# Study Questions: A Nanobody Against a Bacterial Helix-Turn-Helix Protein

Target, a helix-turn-helix domain-containing protein from bacteria: MEIKDIIKHIHCYMELQNNAERITQEDMAKRIGISKRAYSEYYRGNNKPLGMKVLLRMLNKLTNDEIIKIVRMWQEDETRGRKREKKEKII
Starting binder, a nanobody, numbered sequentially along the chain shown: DVQLVESGGGSVQAGGSLRLSCAASGRSENTLMEAWFRQAPGKEREFVVAILLKDRSASYADSVKGRFTISVDNAKDTVYLQMNSLKPEDTAVYYCAAGEVTDDDDGNQYYWGLGTQVTVSS

All structures and binding outcomes here are computer estimates, inferred from modelled interfaces; none has been measured in a laboratory.

## Serine in place of Ala58, phenylalanine in place of Asn108

The parent, for now, is the starting binder. What happens when a mutant carries serine in place of Ala58, in CDR2, and phenylalanine in place of Asn108, in CDR3?

Prediction: This double mutant is expected to hurt binding. In the parent, Asn108 hydrogen-bonds to the target's Glu15 and rests against it. Phe108 lies against the target's Cys12 and Glu15, and its backbone bonds to Arg22. Residue 58 makes only slight contact with the target's Leu16 either way. Elsewhere, the binder's Asp106 gains a salt bridge with Arg22, but the backbone of Asp103 loses its hydrogen bonds to the target's Gln25 and Arg44. Perhaps the added greasy contact does not repay the lost hydrogen bonds, though the two mutations are not separated. The parent is unchanged.

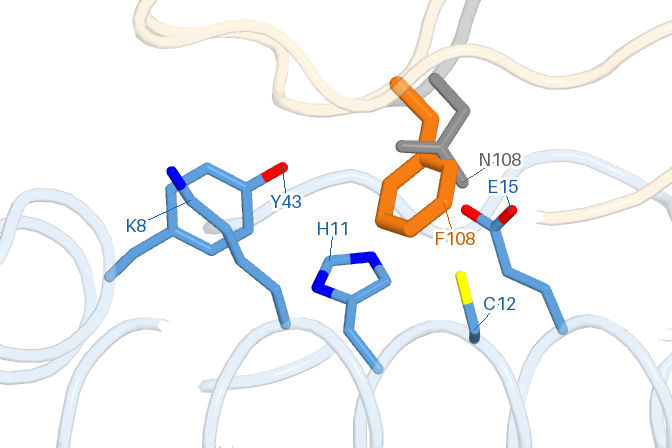
Close-up of phenylalanine in place of Asn108, with the old side chain gray, the new one orange, and the target's Lys8, His11, Cys12, Glu15 and Tyr43 blue. Here and below, any dashes link polar atoms that lie close in one sampled model; the description keeps to bonds found in a majority of the models.

## Leucine in place of Ala50, arginine in place of Ala58

Both of these CDR2 alanines are small. What does a mutant do with leucine in place of Ala50 and arginine in place of Ala58?

Prediction: Binding is predicted to be badly impaired. In the parent, Ala50 lightly meets the target's Leu16 and Ala20, and Ala58 lightly meets Leu16. For the mutant, the model does not settle on a trustworthy placement, so there are no new contacts to interpret. Both replacements are much larger than alanine, and crowding is a reasonable inference, but which mutation matters more is unknown. The parent stays in place.

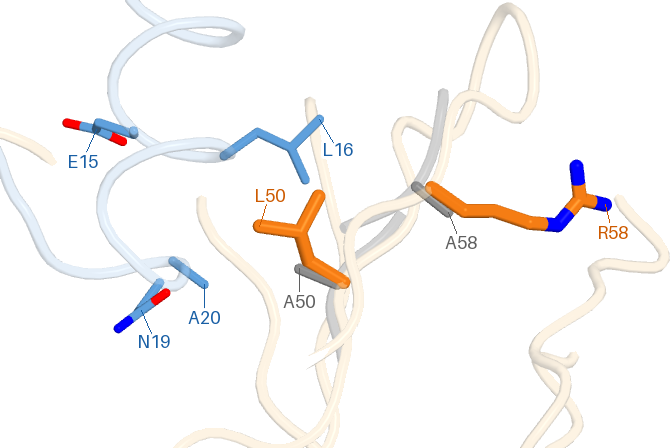
Close-up of leucine in place of Ala50 and arginine in place of Ala58, the mutant laid onto the earlier design's pose, with the target's Glu15, Leu16, Asn19 and Ala20.

## Arginine in place of Ser57

Ser57 sits in CDR2. Does a long, positively charged side chain do better there?

Prediction: Arginine in place of Ser57 is expected to hurt. The parent's serine hydrogen-bonds to the target's Lys69. Arg57 instead reaches the target's Thr63 with a hydrogen bond, lies against Asp65 and Glu66, and forms a salt bridge with Asp65. That looks like a richer set of contacts, so the contacts alone do not explain the result. One possible cost is placing a positive charge in the neighborhood of Lys69, which is also positive. The parent is kept.

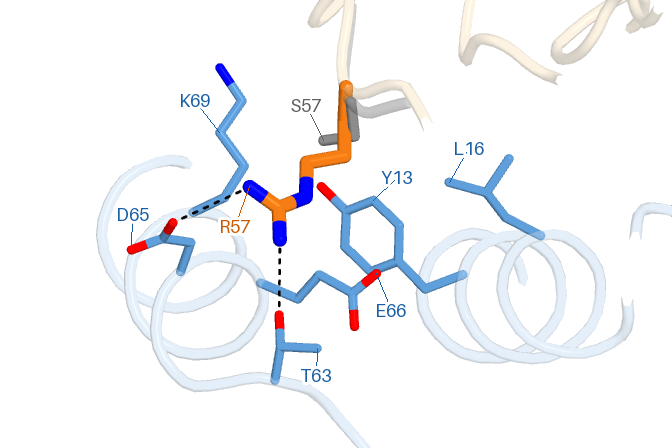
Close-up of arginine in place of Ser57, with the target's Tyr13, Leu16, Thr63, Asp65, Glu66 and Lys69.

## Histidine in place of Val101, arginine in place of Tyr110

Here both changes fall in CDR3. What follows from histidine in place of Val101 together with arginine in place of Tyr110?

Prediction: The pair is predicted to improve binding, and this mutant becomes the new parent. Val101 touches only the target's Lys8. His101 lies against Lys8, His11, Cys12 and Tyr43, and hydrogen-bonds to Glu15 and Tyr43. Tyr110 hydrogen-bonds to Glu15 and rests on Ala20 and Arg22; Arg110 forms a salt bridge with Glu15, bonds to the backbone of Ala20 and still rests on Arg22. The binder's Asp55 also gains a hydrogen bond to the target's His9, while the backbone of Thr102 loses one to Tyr43. Histidine, both aromatic and polar, plausibly suits this mixed patch, but this mutant cannot divide the credit.

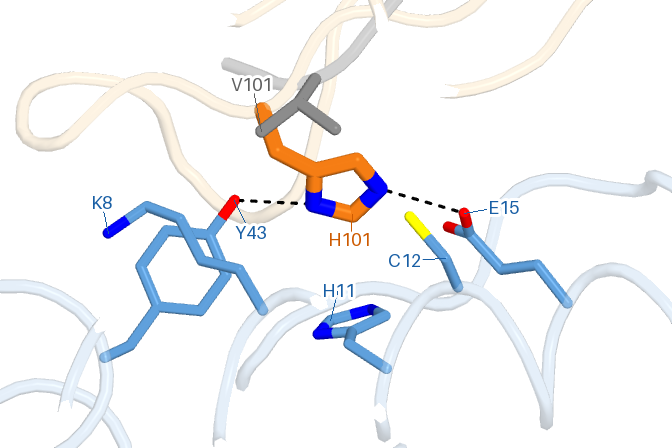
Close-up of histidine in place of Val101, with the target's Lys8, His11, Cys12, Glu15 and Tyr43.

## Glycine in place of Asn108, phenylalanine in place of Arg110

The parent now carries Arg110. What if glycine takes the place of Asn108 and phenylalanine the place of Arg110, both in CDR3?

Prediction: This mutant is expected to help, and it replaces the parent. Asn108 gives up its hydrogen bond to the target's Glu15 and its contacts with Arg22; Gly108 only grazes those two residues. Arg110 loses its salt bridge with Glu15 and its bond to the backbone of Ala20, while Phe110 settles against Cys12, Glu15, Leu16 and Ala20. The whole pose shifts, bringing the binder's Leu32 against the target's His9, Met33 against Tyr13 and Phe37 against Leu16. A greasy ring probably suits the nonpolar part of this surface, though the effect of the glycine is not isolated.

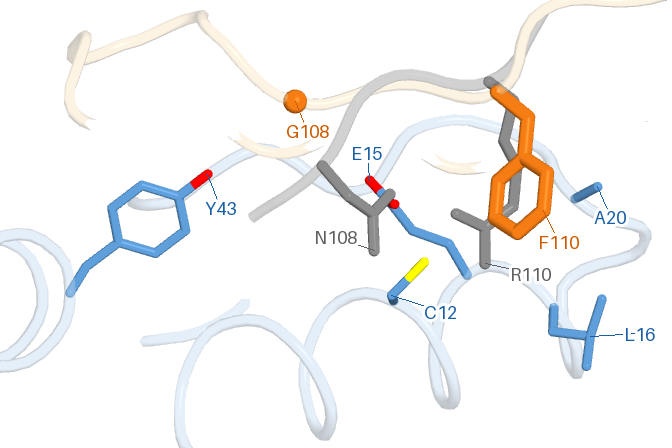
Close-up of phenylalanine in place of Arg110 and glycine in place of Asn108, the old binder laid onto the new pose, with the target's Cys12, Glu15, Leu16, Ala20 and Tyr43.

## Asparagine in place of His101

Asparagine is polar like histidine, but smaller and not aromatic. Can it stand in for His101 in CDR3?

Prediction: Asparagine in place of His101 is predicted to impair binding. The parent's histidine rests on the target's Lys8, His11, Cys12 and Tyr43 and hydrogen-bonds to Glu15 and Tyr43. Asn101 keeps the bond to Tyr43 and contact with Lys8, and adds a bond to the backbone of Lys8, but it loses touch with His11, Cys12 and Glu15. The likely reason is that the smaller side chain covers less of the patch. The parent remains.

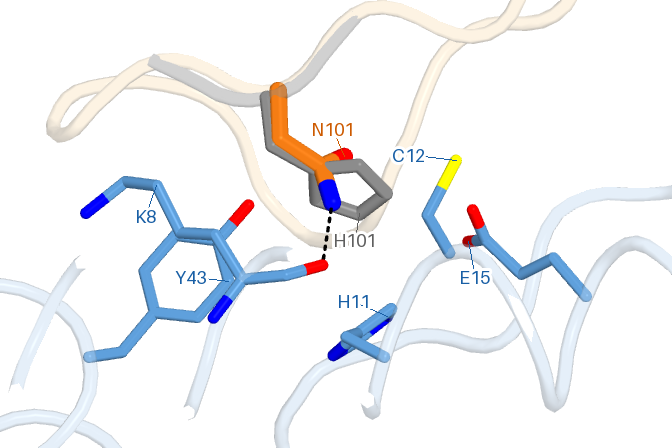
Close-up of asparagine in place of His101, with the target's Lys8, His11, Cys12, Glu15 and Tyr43.

## Tryptophan in place of Gly99, histidine in place of Asp105

What does CDR3 gain or lose with a bulky tryptophan in place of Gly99 and histidine in place of Asp105?

Prediction: The double mutant is expected to hurt binding. Gly99 only brushes the target's Cys12, whereas Trp99 lies against His11, Cys12 and Glu15 and hydrogen-bonds to Glu15. The backbone of Asp105 bonds to the target's Gln25; His105 merely comes near it. Meanwhile the binder's His101 loses contact with His11 and Cys12, and Leu32 loses Cys12. It may be that the large tryptophan displaces neighbors that already use this surface, but the change at 105 is mixed in. The parent carries on unaltered.

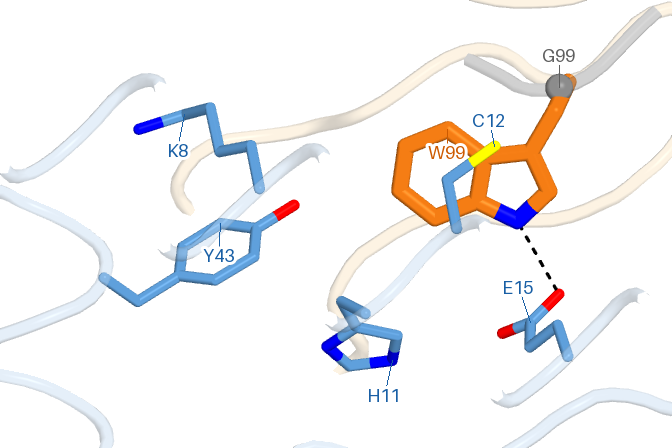
Close-up of tryptophan in place of Gly99, with the target's Lys8, His11, Cys12, Glu15 and Tyr43.

## Glutamate in place of Asp105

How much does it matter if the acidic residue at position 105, in CDR3, is one step longer?

Prediction: Glutamate in place of Asp105 is predicted to leave binding about the same. In the parent, the backbone of Asp105 hydrogen-bonds to the target's Gln25. In the mutant that bond gives way to a salt bridge between Glu105 and the target's Lys36. One interaction may simply offset the other, since the negative charge is preserved. The parent is retained.

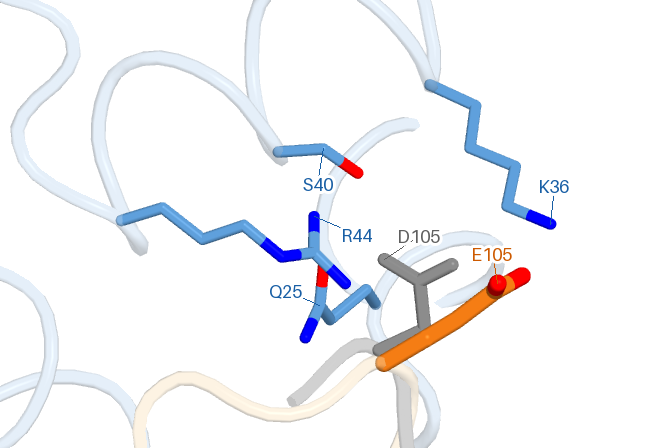
Close-up of glutamate in place of Asp105, with the target's Gln25, Lys36, Ser40 and Arg44.

## Isoleucine in place of Met33, valine in place of Leu52

One mutation is in CDR1 and the other in CDR2, and each swaps one greasy side chain for another. Does the mutant, with isoleucine in place of Met33 and valine in place of Leu52, behave differently?

Prediction: Hardly at all; binding is expected to be about unchanged. Residue 33 rests on the target's Cys12, Tyr13 and Leu16 before and after, and residue 52 rests on Tyr13 in both. The binder's Lys54 and Asp55 lose contact with the target's Met73. The similar outcome fits the nonpolar character kept at both sites. The parent does not change.

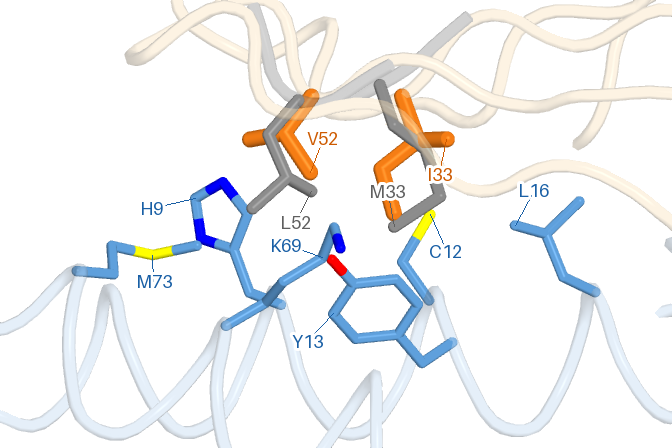
Close-up of isoleucine in place of Met33 and valine in place of Leu52, with the target's His9, Cys12, Tyr13, Leu16, Lys69 and Met73.

## Valine in place of His101

Valine was the original residue at this CDR3 position. What does its return do in the current parent?

Prediction: Valine in place of His101 is predicted to impair binding. The histidine's contacts with the target's His11, Cys12 and Tyr43 vanish, as do its hydrogen bonds to Glu15 and Tyr43; Val101 rests on Lys8 alone. The binder's Asp103 also loses a salt bridge with the target's Lys4, and Asp55 loses Met73, while Ala50 gains contact with Leu16. Valine has no polar group in its side chain to replace those hydrogen bonds, which probably accounts for much of the loss. The parent keeps its histidine.

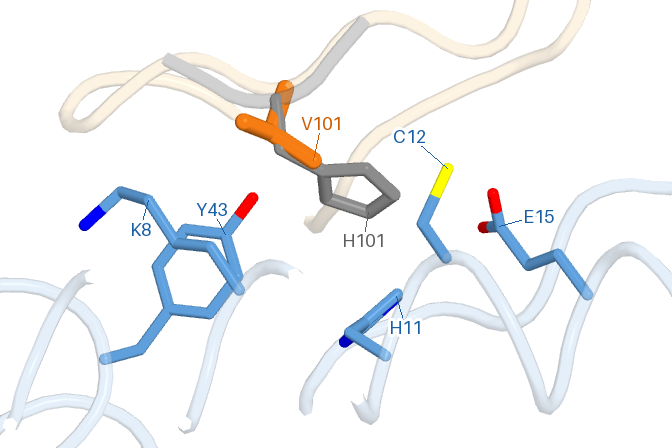
Close-up of valine in place of His101, with the target's Lys8, His11, Cys12, Glu15 and Tyr43.

## Threonine in place of Ser59

Serine and threonine both carry a hydroxyl group. Does the extra methyl group matter at position 59, in CDR2?

Prediction: Threonine in place of Ser59 is expected to make no real difference. The parent's serine hydrogen-bonds to the target's Asp65, and Thr59 does the same. The shared hydroxyl is the likely reason. The parent stands.

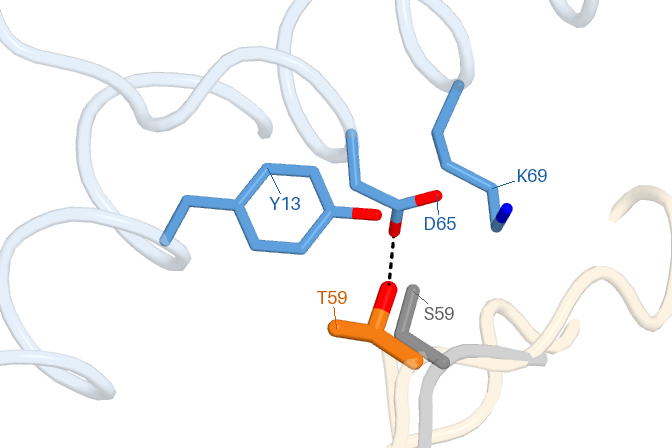
Close-up of threonine in place of Ser59, with the target's Tyr13, Asp65 and Lys69.

## Valine in place of His101, glutamate in place of Gln109

What if valine in place of His101 is paired with glutamate in place of Gln109, also in CDR3?

Prediction: The combination is expected to hurt. Val101 touches the target's Lys8, Cys12 and Tyr43, but lacks the histidine's contact with His11 and its hydrogen bonds to Glu15 and Tyr43. Gln109 has no lasting contact in the parent, and Glu109 only skims the target's Glu15 and Arg22. The binder's Asp55 loses Met73. Losing the histidine's polar contacts is a sufficient explanation, since valine alone is also predicted to impair binding; the glutamate's own effect remains unknown. The parent is not replaced.

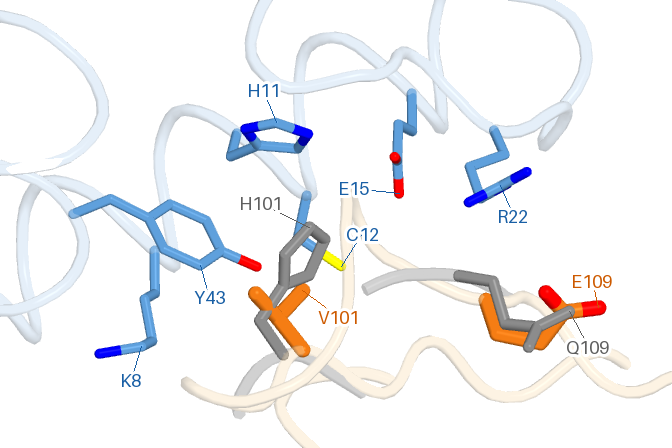
Close-up of valine in place of His101 and glutamate in place of Gln109, with the target's Lys8, His11, Cys12, Glu15, Arg22 and Tyr43.

## Glutamine in place of Leu32, lysine in place of Phe110

Here greasy residues in CDR1 and CDR3 give way to polar ones. How does a mutant with glutamine in place of Leu32 and lysine in place of Phe110 fare?

Prediction: It is predicted to impair binding. Leu32 rests on the target's Lys8, His9 and Cys12, but Gln32 keeps only Cys12. Phe110 lies against Cys12, Glu15, Leu16 and Ala20; Lys110 trades this for a bond to the backbone of Ala20 and a salt bridge with Glu21. The pose shifts, and the binder's Met33 exchanges Cys12 and Tyr13 for Glu15 and Ala20. Lost nonpolar contact is a plausible cause, shared in unknown proportion between the mutations. The parent holds.

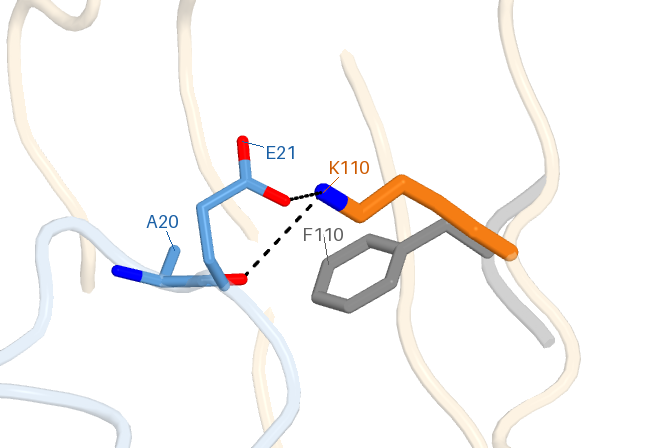
Close-up of lysine in place of Phe110, the old binder laid onto the new pose, with the target's Ala20 and Glu21.

## Alanine in place of Ser57, glycine in place of Ser59

What is left of this part of CDR2 when both serines lose their hydroxyl groups, with alanine in place of Ser57 and glycine in place of Ser59?

Prediction: This mutant is expected to hurt binding badly. Ser57 rests on the target's Lys69, while Ala57 only grazes Tyr13 and Leu16. Ser59 hydrogen-bonds to Asp65, while Gly59 just grazes Leu16. Other contacts go too: the binder's Lys54 leaves Met1, His101 leaves Tyr43 and Phe110 leaves Cys12. Glycine has no side chain with which to bond to Asp65, a likely part of the cost, but the two mutations cannot be told apart. The parent survives.

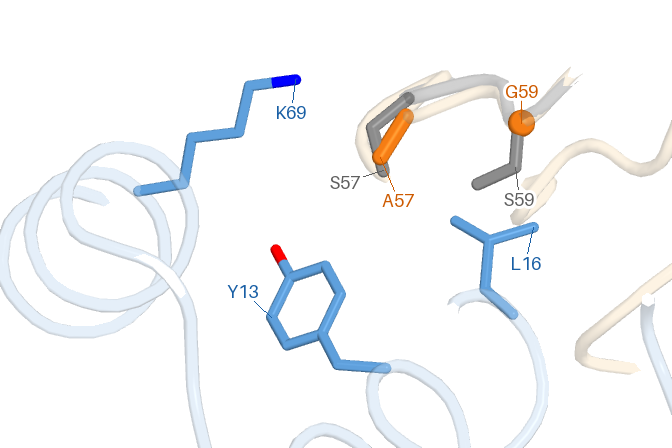
Close-up of glycine in place of Ser59 and alanine in place of Ser57, the old binder laid onto the new pose, with the target's Tyr13, Leu16 and Lys69.

## Isoleucine in place of Lys54, threonine in place of Asp55

Two charged CDR2 residues become uncharged. What does the mutant with isoleucine in place of Lys54 and threonine in place of Asp55 do?

Prediction: Binding is predicted to stay about the same. Lys54 lies along the target's Met1, Met73 and Asp77 and forms a salt bridge with Asp77; Ile54 keeps only Met73. Residue 55 rests on Met73 before and after, and the binder's Ser57 gains a hydrogen bond to Lys69. That new bond may help offset the lost salt bridge. The parent is left as it is.

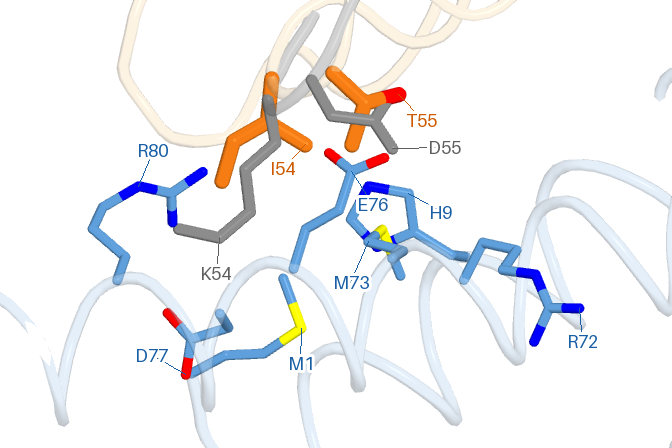
Close-up of isoleucine in place of Lys54 and threonine in place of Asp55, with the target's Met1, His9, Arg72, Met73, Glu76, Asp77 and Arg80.

## Tyrosine in place of Lys54

Tyrosine gives up lysine's charge but offers an aromatic ring and a hydroxyl group. Is that a good trade at position 54, in CDR2?

Prediction: Tyrosine in place of Lys54 is expected to help, and the mutant becomes the parent. The salt bridge with the target's Asp77 is lost, but Tyr54 hydrogen-bonds to Asp77, stays against Met1, Met73 and Asp77, and adds contact with Arg80, to which its backbone also bonds. The binder's Asp55 loses Met73. A side chain that is both aromatic and polar plausibly suits a site that mixes methionines with charged residues.

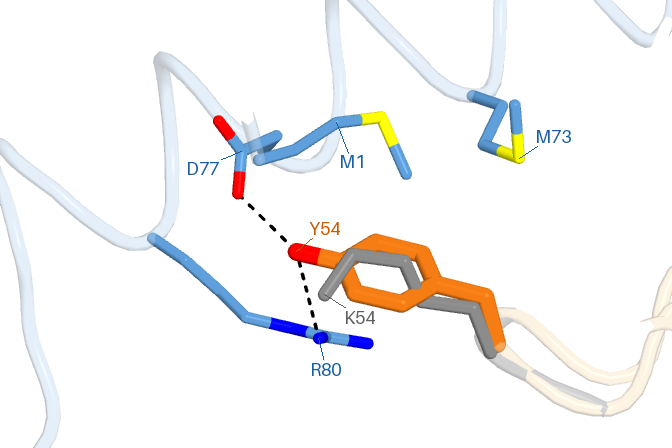
Close-up of tyrosine in place of Lys54, with the target's Met1, Met73, Asp77 and Arg80.

## Methionine in place of Leu52

Methionine is also greasy, but longer and more flexible. Can it replace Leu52 in CDR2?

Prediction: Methionine in place of Leu52 is predicted to impair binding. Leu52 rests on the target's Tyr13; Met52 reaches His9, Tyr13 and Met73. Yet the binder's Phe110 loses Leu16, and the backbone of Gly108 bonds to Glu15 instead of Arg22. The longer side chain may disturb its surroundings, but the contacts explain the result only in part. The parent retains leucine.

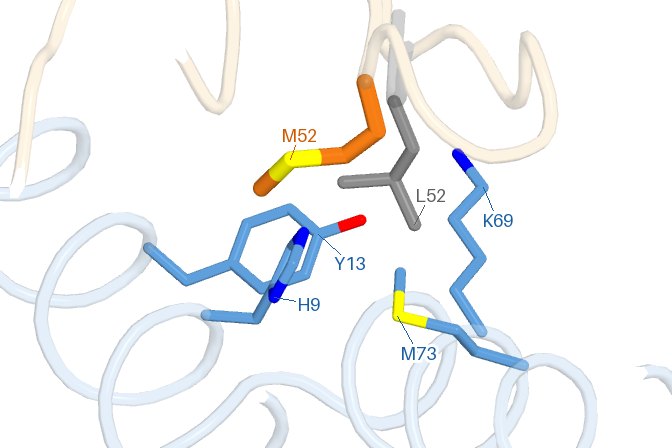
Close-up of methionine in place of Leu52, with the target's His9, Tyr13, Lys69 and Met73.

## Valine in place of Asp55, aspartate in place of Ser57

What happens in CDR2 when a negative charge leaves position 55 and one appears at 57, through valine in place of Asp55 and aspartate in place of Ser57?

Prediction: Little change is expected in binding. Asp55 only skims the target's Met73 and Glu76, while Val55 rests firmly on both. Residue 57 stays against Lys69, and Asp57 adds a salt bridge with it, as opposite charges can. Against this, the backbone of the binder's Ala58 loses its hydrogen bond to Lys69. Gains and losses may balance. The parent is the same as before.

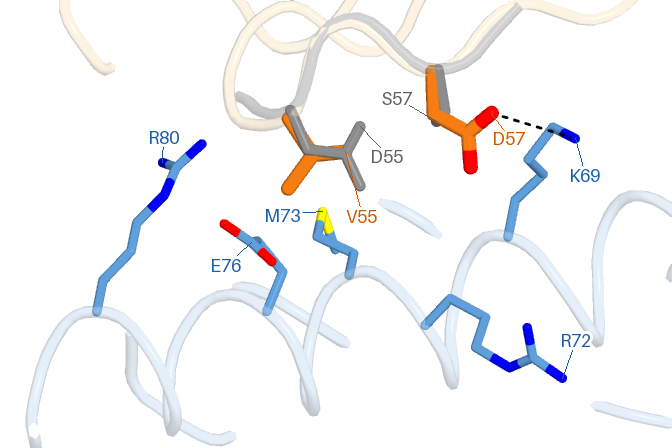
Close-up of valine in place of Asp55 and aspartate in place of Ser57, with the target's Lys69, Arg72, Met73, Glu76 and Arg80.

## Valine in place of Asp55

And valine in place of Asp55 by itself?

Prediction: This mutant, too, is predicted to bind about as well as the parent. Val55 settles against the target's Met73 and Glu76, which Asp55 only skims, and the binder's Leu52 gains contact with Lys69. The added contact brings no predicted benefit, and the contacts do not show why. The parent remains the best design.

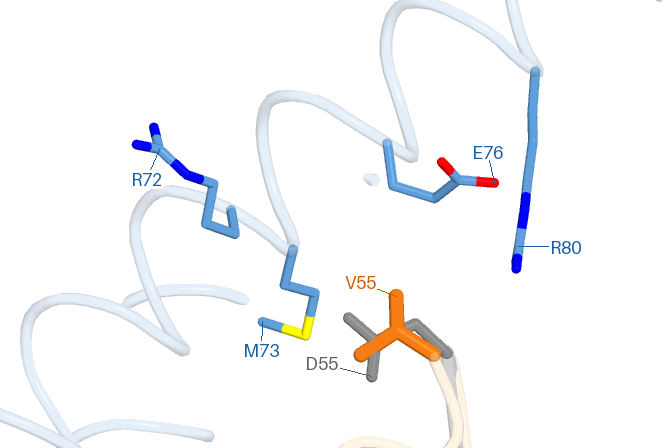
Close-up of valine in place of Asp55, with the target's Arg72, Met73, Glu76 and Arg80.

## The best design

The best design is therefore the mutant that introduced Tyr54. It differs from the starting binder by Tyr54, His101, Gly108 and Phe110, and its binding is predicted to be far better.

Best design: DVQLVESGGGSVQAGGSLRLSCAASGRSENTLMEAWFRQAPGKEREFVVAILLYDRSASYADSVKGRFTISVDNAKDTVYLQMNSLKPEDTAVYYCAAGEHTDDDDGGQFYWGLGTQVTVSS

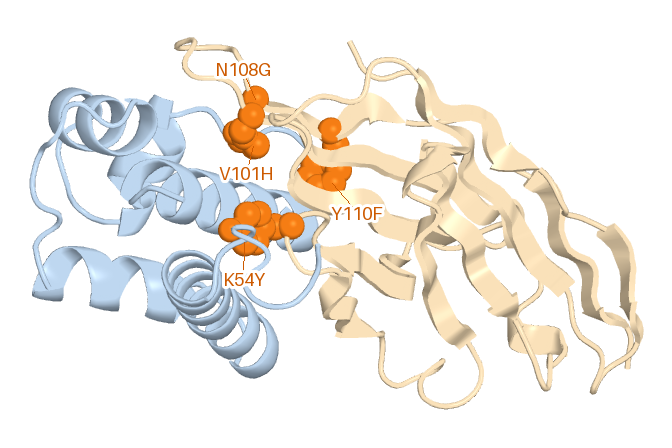
The whole complex, with the target pale blue, the binder pale orange, and the side chains that differ from the start shown as orange spheres.

## What this target wants from a binder

The predictions favor a binder that covers the target's Cys12, Leu16 and Ala20 with greasy side chains and meets the polar residues around them with hydrogen bonds and charge.

Position 101 gives the clearest lesson. Histidine, aromatic and polar, is favored against Lys8, His11, Cys12, Glu15 and Tyr43; asparagine and valine are both expected to be worse. At 110, phenylalanine is favored over arginine or lysine, although each comparison came with a second mutation. Leucine at 32 fits the same greasy surface, but its replacement was never tested alone.

In CDR2, tyrosine is favored at 54, near Met1, Met73, Asp77 and Arg80. Leucine at 52 is preferred to methionine, while valine there, tested alongside isoleucine at 33, appears tolerable. A hydroxyl at 59 suits Asp65, whether from serine or threonine. At 57, near Lys69, serine or aspartate is acceptable and arginine is not favored. Position 55 is permissive.

The acidic residues at 103 and 105 face the target's lysines and arginines. Glutamate is tolerated at 105, and 103 was never varied.

What to avoid, on these predictions, is a large side chain at 50 or 58, or at 99, and the loss of both serines at 57 and 59. Those warnings come from paired mutations, so the share of each position remains open. More contact is not in itself a better design: arginine at 57 and methionine at 52 both reach more of the target, and both are predicted to impair binding.